Engineer: How does a binder hold a surface where oily side chains lie among acidic ones? It has to cover the former without stranding the latter away from water. That is the problem at this site on the Halobacterial output domain-containing protein from Natronococcus pandeyae.

The target sequence is MSPKSKPTAERHQFQFATDTADPTVALAEAIASVTDRDPLDLPPLYETVDTIAFGRLVSSSDDVTISFEVDGLDVLVDGTGKIVVAGQ

The starting minibinder is MAEEIERLLEKFARAMKRIREENPDDEDAFQRAYRKFAREVREAVENSDPHQLEWVAVKLKLYLDRLDADPELGRELREVLAAIEEAAARRRRQ

Analyst: All structures and outcomes here, including whether an edit strengthens, weakens or preserves binding, are computed rather than measured. The binder's third helix makes most of the contact. Its Trp55 lies against the target's stretch from Leu42 to Tyr46, its Val58 and Leu62 cover the target's Val25, and its Lys61 and Arg66 pair with the target's Asp22 and Asp38. This design is the initial baseline.

Engineer: What happens with Glu54Tyr and Lys59Arg in the binder's third helix, plus Arg92Lys in its fourth?

Analyst: Predicted binding is far weaker, so the baseline stays. Glu54 hydrogen-bonds to the target's Thr24, Thr51 and Ile52 backbone. Tyrosine keeps the Thr24 bond and adds one to Asp22, but loses the others. Arg59 holds the target backbone at Leu40 but no longer at Leu42, while Lys92 gains a salt bridge to the target's Asp50. The lost bonds may outweigh the gains, though no edit can be singled out.

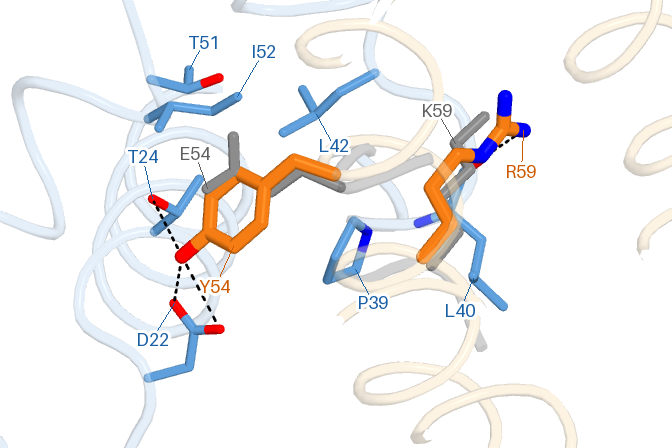
Glu54Tyr and Lys59Arg near the target's Thr24, Leu40, Leu42 and Thr51, with old side chains gray, new ones orange and target residues blue. In every panel, a dashed line is a polar contact in that particular model; the text counts only contacts that most of the models share.

Engineer: And Ala13Arg, in the first helix?

Analyst: It is predicted to improve binding and enters the baseline. Alanine has no steady target contact. Arginine lies along the target's Leu40, hydrogen-bonds to its backbone and forms a salt bridge with Asp41. A long, positively tipped side chain seems well matched to an oily residue beside an acid.

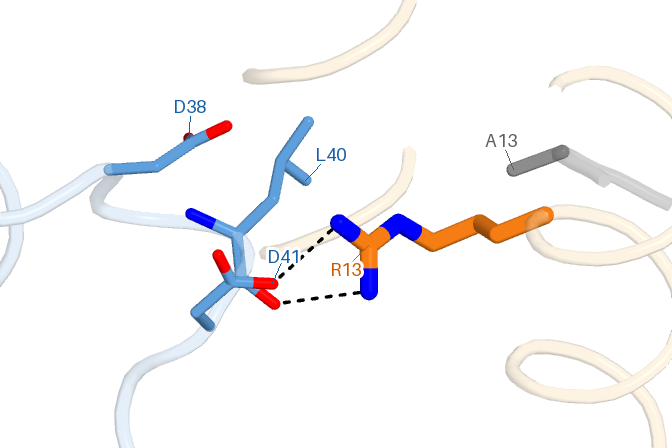
Ala13Arg with the target's Asp38, Leu40 and Asp41.

Engineer: What about Ala88Leu, in the fourth helix?

Analyst: This is expected to enhance affinity and is carried forward. Neither residue touches the target steadily, so contacts do not explain it. Leucine might support the binder's own fold, but that is conjecture.

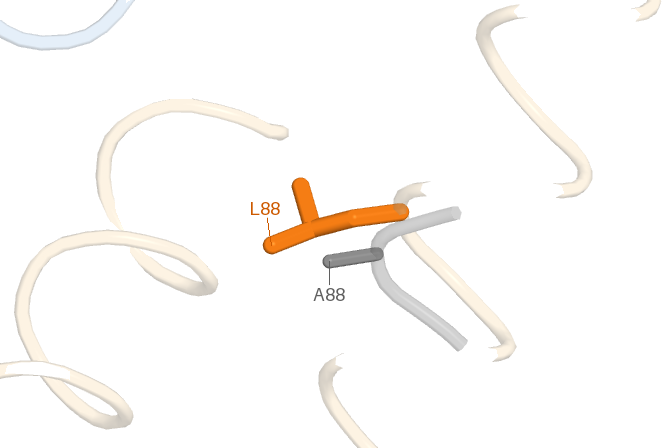
Ala88Leu, with no target residue close enough to draw.

Engineer: How does His51Gln fare, early in the third helix?

Analyst: It is predicted to be neutral, and histidine stays. His51 touches the target's Tyr46, Asp50 and Ile52 and hydrogen-bonds to Asp50. Glutamine retains only the Tyr46 contact, suggesting that the others add little.

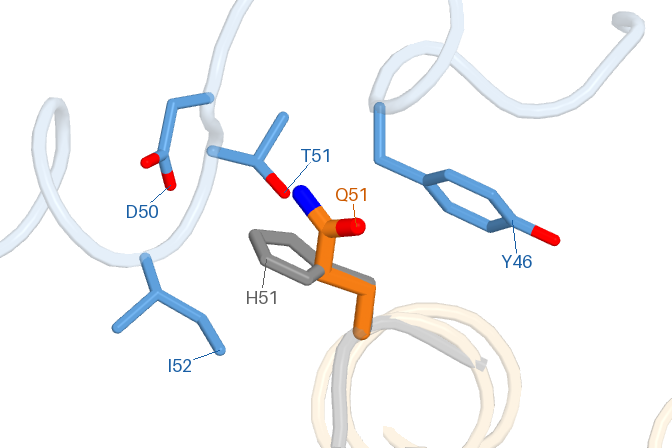
His51Gln with the target's Tyr46, Asp50 and Ile52.

Engineer: Suppose Lys17Arg in the first helix joins Pro50Ala and Leu53Ile in the third.

Analyst: The combination is predicted to impair binding and is dropped. Positions 17 and 53 make no steady target contact before or after, and position 50 only grazes the target's Ile52 either way. Elsewhere, the binder's Glu6 loses the target's Tyr46, and Arg13 loses its backbone bond to Leu40. The effect may be indirect.

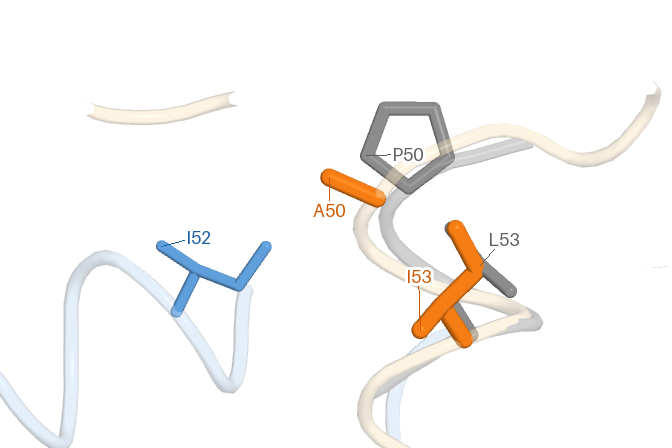
Pro50Ala and Leu53Ile with the target's Ile52.

Engineer: What does Lys61His do in the third helix?

Analyst: It is expected to reduce affinity, so lysine remains. Both residues lie against the target's Val25, but only lysine forms a salt bridge with Asp22. Histidine is shorter and mostly uncharged, which probably accounts for the loss.

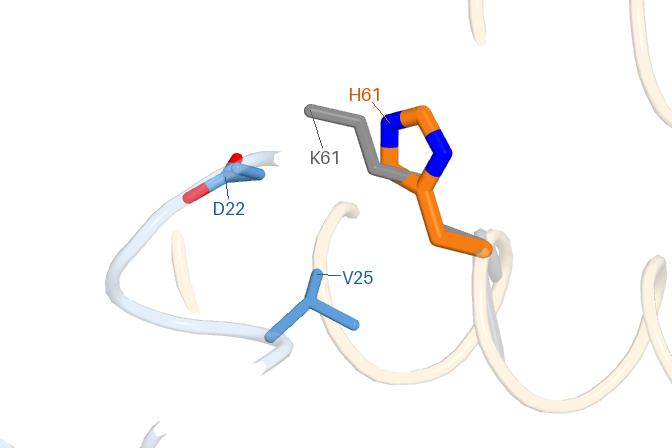
Lys61His with the target's Asp22 and Val25.

Engineer: And Ala2Leu, in the loop at the binder's N-terminus?

Analyst: Predicted binding is much weaker, and the edit is discarded. Neither residue has a steady target contact. Glu6 again loses the target's Tyr46 and Arg13 its backbone bond, hinting at a shifted first helix, but this hardly explains so large a drop.

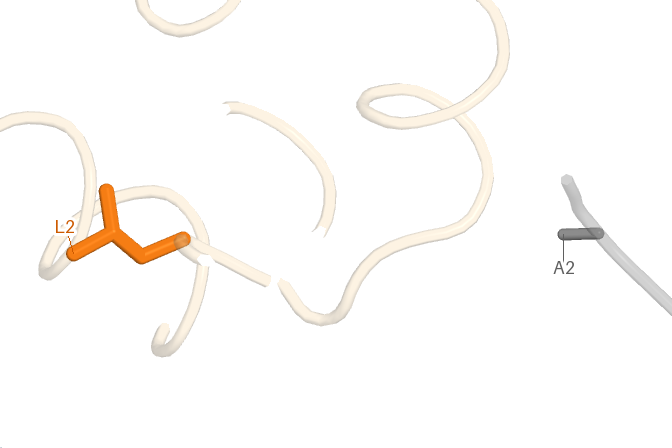
Ala2Leu, with the old binder laid onto the new pose and no target residue close enough to draw.

Engineer: What of Met1Ser at the terminus, with His51Glu and Glu54Arg in the third helix?

Analyst: Together they are predicted to be strongly deleterious, and the baseline stands. Position 1 stays out of contact. Glu51 keeps only the target's Tyr46, and Arg54 touches Ile52 but loses the hydrogen bonds to Thr24 and Thr51. The binder's Arg66 also loses its salt bridge to Asp38. Position 54 is a suspect, though this design cannot isolate it.

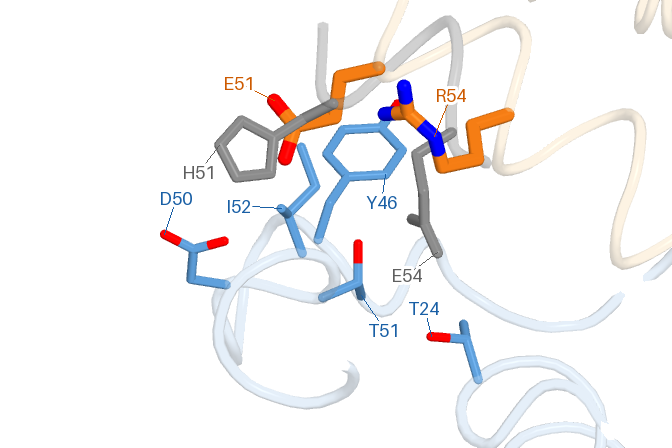
His51Glu and Glu54Arg with the target's Thr24, Tyr46, Asp50, Thr51 and Ile52.

Engineer: How about Glu3Ser in the N-terminal loop, Glu21Arg in the first helix and Arg92Leu in the fourth?

Analyst: Predicted binding is stronger, and all three join the baseline. Arg92 sits near the target's positive Arg56; leucine removes that pairing of like charges and rests against the target's Ile52. Ser3 just brushes the target's Tyr46, and position 21 makes no steady contact. Leu92 offers the most visible explanation, but removing glutamates could also suit an acidic target, so the credit belongs to the set.

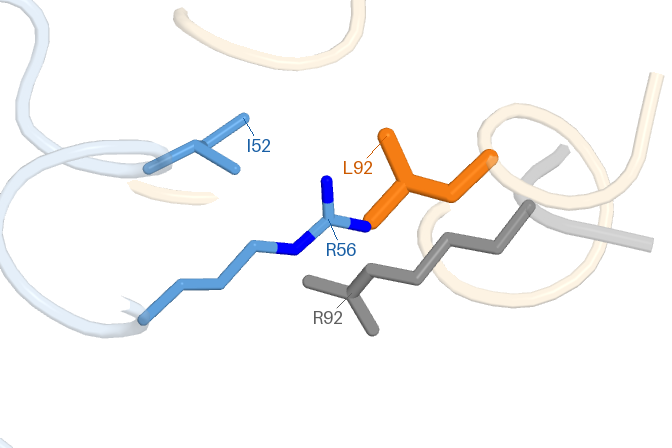
Arg92Leu with the target's Ile52 and Arg56.

Engineer: What does Lys17Arg do alone?

Analyst: Predicted binding is essentially unchanged, so it is not adopted. Neither residue contacts the target steadily. The earlier loss therefore more likely involves Pro50Ala or Leu53Ile, although the baseline differs.

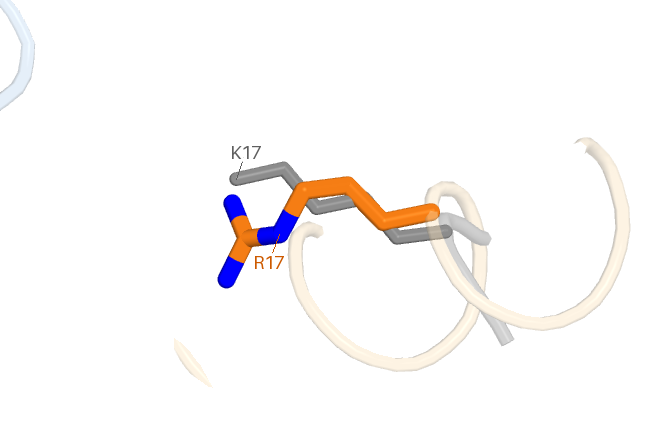
Lys17Arg, with no target residue close enough to draw.

Engineer: And Glu10Asp in the first helix, with His51Gln and Asp65Leu in the third?

Analyst: This design is predicted to be neutral and is set aside. Asp10 gives up a faint contact with the target's Leu40, and Gln51 again keeps only Tyr46. Leu65 removes a negative charge near the target's Glu29 but only skims that residue and Val25. The effects may be small or may cancel.

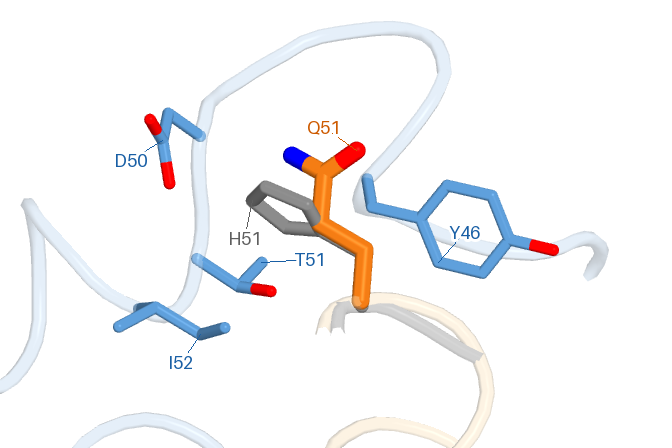
His51Gln with the target's Tyr46, Asp50, Thr51 and Ile52.

Engineer: What about Lys36Arg, in the second helix?

Analyst: Expected affinity stays about level, and lysine is retained. The swap conserves charge at a position with no steady target contact in either form.

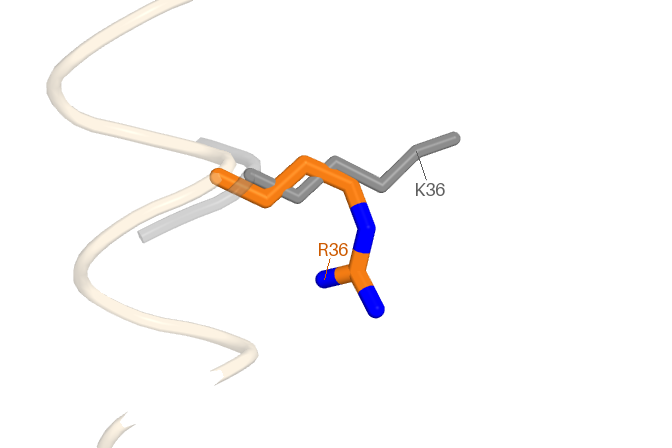
Lys36Arg, with no target residue close enough to draw.

Engineer: Take Glu10Ala, Glu54Lys and Leu88Phe together.

Analyst: They are expected to reduce affinity sharply, and none is kept. Ala10 loses the light touch on the target's Leu40, while Phe88 makes fuller contact with Ile52 than leucine's marginal one. Lys54 gains a salt bridge to the target's Asp22 but loses the threonine hydrogen bonds, and the binder's Arg66 lets go of Asp38 and Leu40. The gains apparently fail to compensate.

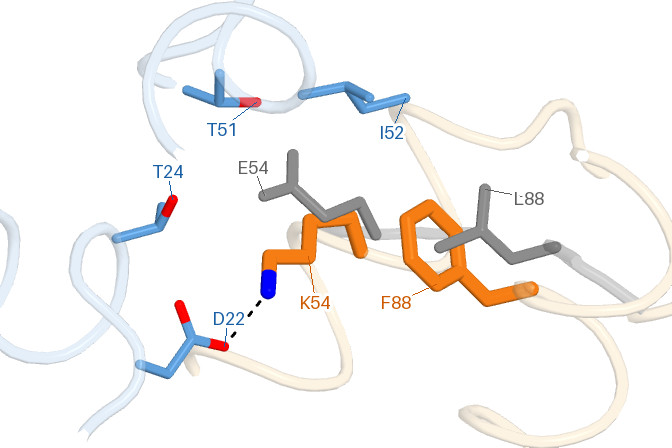
Glu54Lys and Leu88Phe with the target's Asp22, Thr24, Thr51 and Ile52.

Engineer: And Glu54Arg by itself?

Analyst: It is predicted to impair binding severely, so glutamate stays. Glu54 lies near the target's negative Asp22, and arginine turns that pairing into a salt bridge. Yet it forfeits the bonds to Thr24 and Thr51 and the contact with Ile52, while the binder's Leu62 and Arg66 slip off Leu40. A compact carboxylate accepting hydrogen bonds from the threonines seems to matter more than matching the nearby charge.

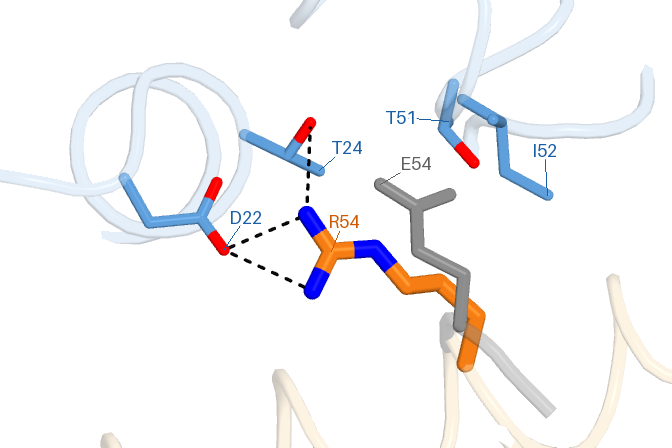
Glu54Arg with the target's Asp22, Thr24, Thr51 and Ile52.

Engineer: How does His51Gln alone compare with the present baseline?

Analyst: It is again predicted to be neutral and is not taken up. Glutamine stays against the target's Tyr46 while losing Ile52 and the Asp50 hydrogen bond, so that bond looks dispensable.

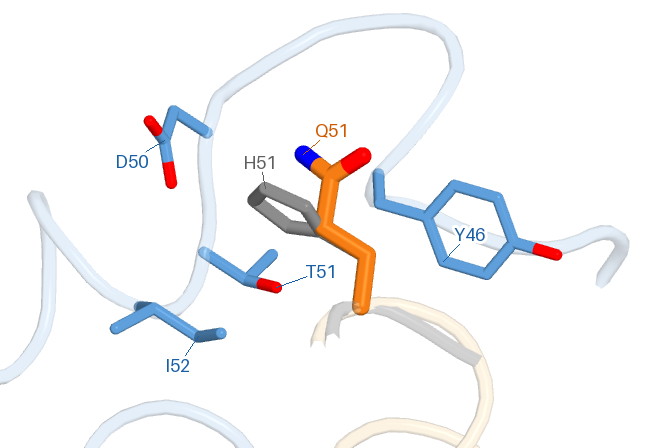
His51Gln beside the target's Tyr46, Asp50 and Ile52.

Engineer: What about Tyr63Trp, in the third helix?

Analyst: Predicted binding is about the same, and tyrosine remains. Either ring covers the target's Leu40, and the larger finds no new partner. Elsewhere, the binder's His51 adds contact with Asp50, while Lys59 loses its backbone bond to Leu42.

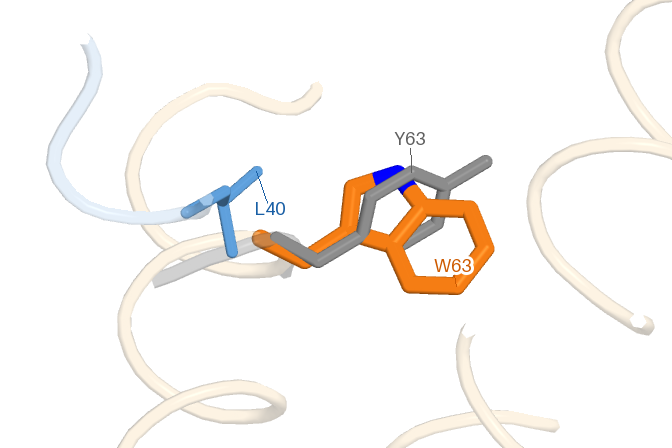
Tyr63Trp with the target's Leu40.

Engineer: And Arg13Lys, in the first helix?

Analyst: That is predicted to be deleterious, so arginine is kept. Lysine has the same charge, but loses the salt bridge to the target's Asp41 and only grazes Leu40. Arginine's longer reach and broad guanidinium group probably let it engage both.

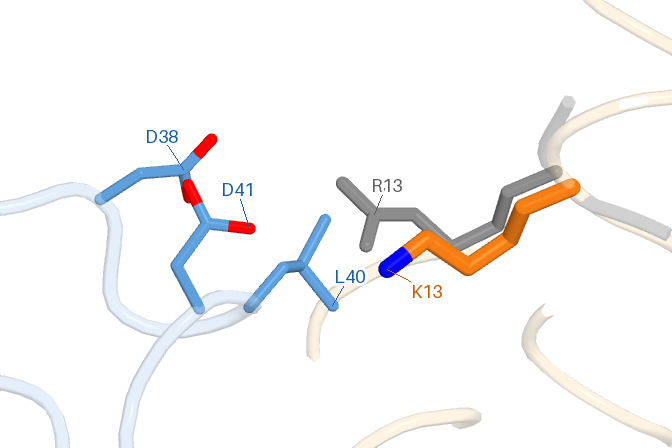
Arg13Lys with the target's Asp38, Leu40 and Asp41.

Engineer: What happens with Met1Tyr at the terminus, plus Glu54Leu and Trp55Met in the third helix?

Analyst: Predicted binding is far weaker, and the baseline holds. Position 1 still has no steady contact. Leu54 touches the target's Thr24 and Thr51 but cannot hydrogen-bond to them. Met55 keeps most of tryptophan's contacts but loses Pro43, and the binder's Lys61 loses its salt bridge to Asp22. This fits the pattern at position 54, leaving the cost of Trp55Met unknown.

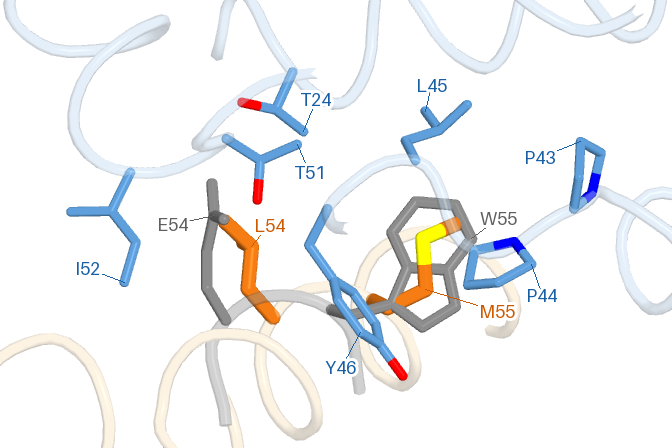
Trp55Met and Glu54Leu with the target's Thr24, Pro43, Tyr46 and Thr51.

Engineer: Which design comes out best overall?

Analyst: The one carrying Glu3Ser, Ala13Arg, Glu21Arg, Ala88Leu and Arg92Leu. Its predicted binding is far stronger than the starting design's, and its interface is modelled with confidence.

Its sequence is MASEIERLLEKFRRAMKRIRRENPDDEDAFQRAYRKFAREVREAVENSDPHQLEWVAVKLKLYLDRLDADPELGRELREVLAAIEEALARRLRQ

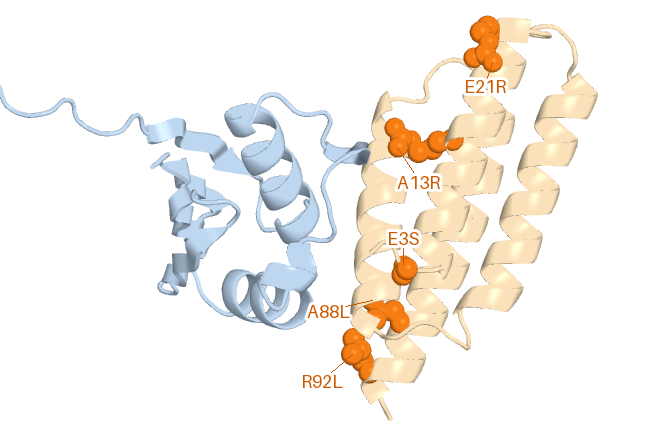
The final complex, with the target pale blue, the binder pale orange and side chains that differ from the start as orange spheres.

Engineer: So what does this target want from a binder?

Analyst: The predictions favor glutamate at binder position 54, bonded to the target's Thr24 and Thr51. They also favor positive side chains that reach the target's acids: arginine at 13 for Asp41 and lysine at 61 for Asp22. Lys59 bonds to the target backbone and Arg66 pairs with Asp38, though neither is varied alone.

The modelled hydrophobic contact comes from the binder's Trp55 on the target's Leu42 to Tyr46, Val58 and Leu62 on Val25, and an aromatic ring at 63 on Leu40. Leucine is favored at 88 and, as part of a set, at 92 beside the target's Ile52. Position 51 tolerates histidine or glutamine.

The predictions argue against trading Glu54's hydrogen bonds for a salt bridge or an oily contact, shortening the side chains at 13 and 61, and assuming that a position away from the target, such as 2, is free to change.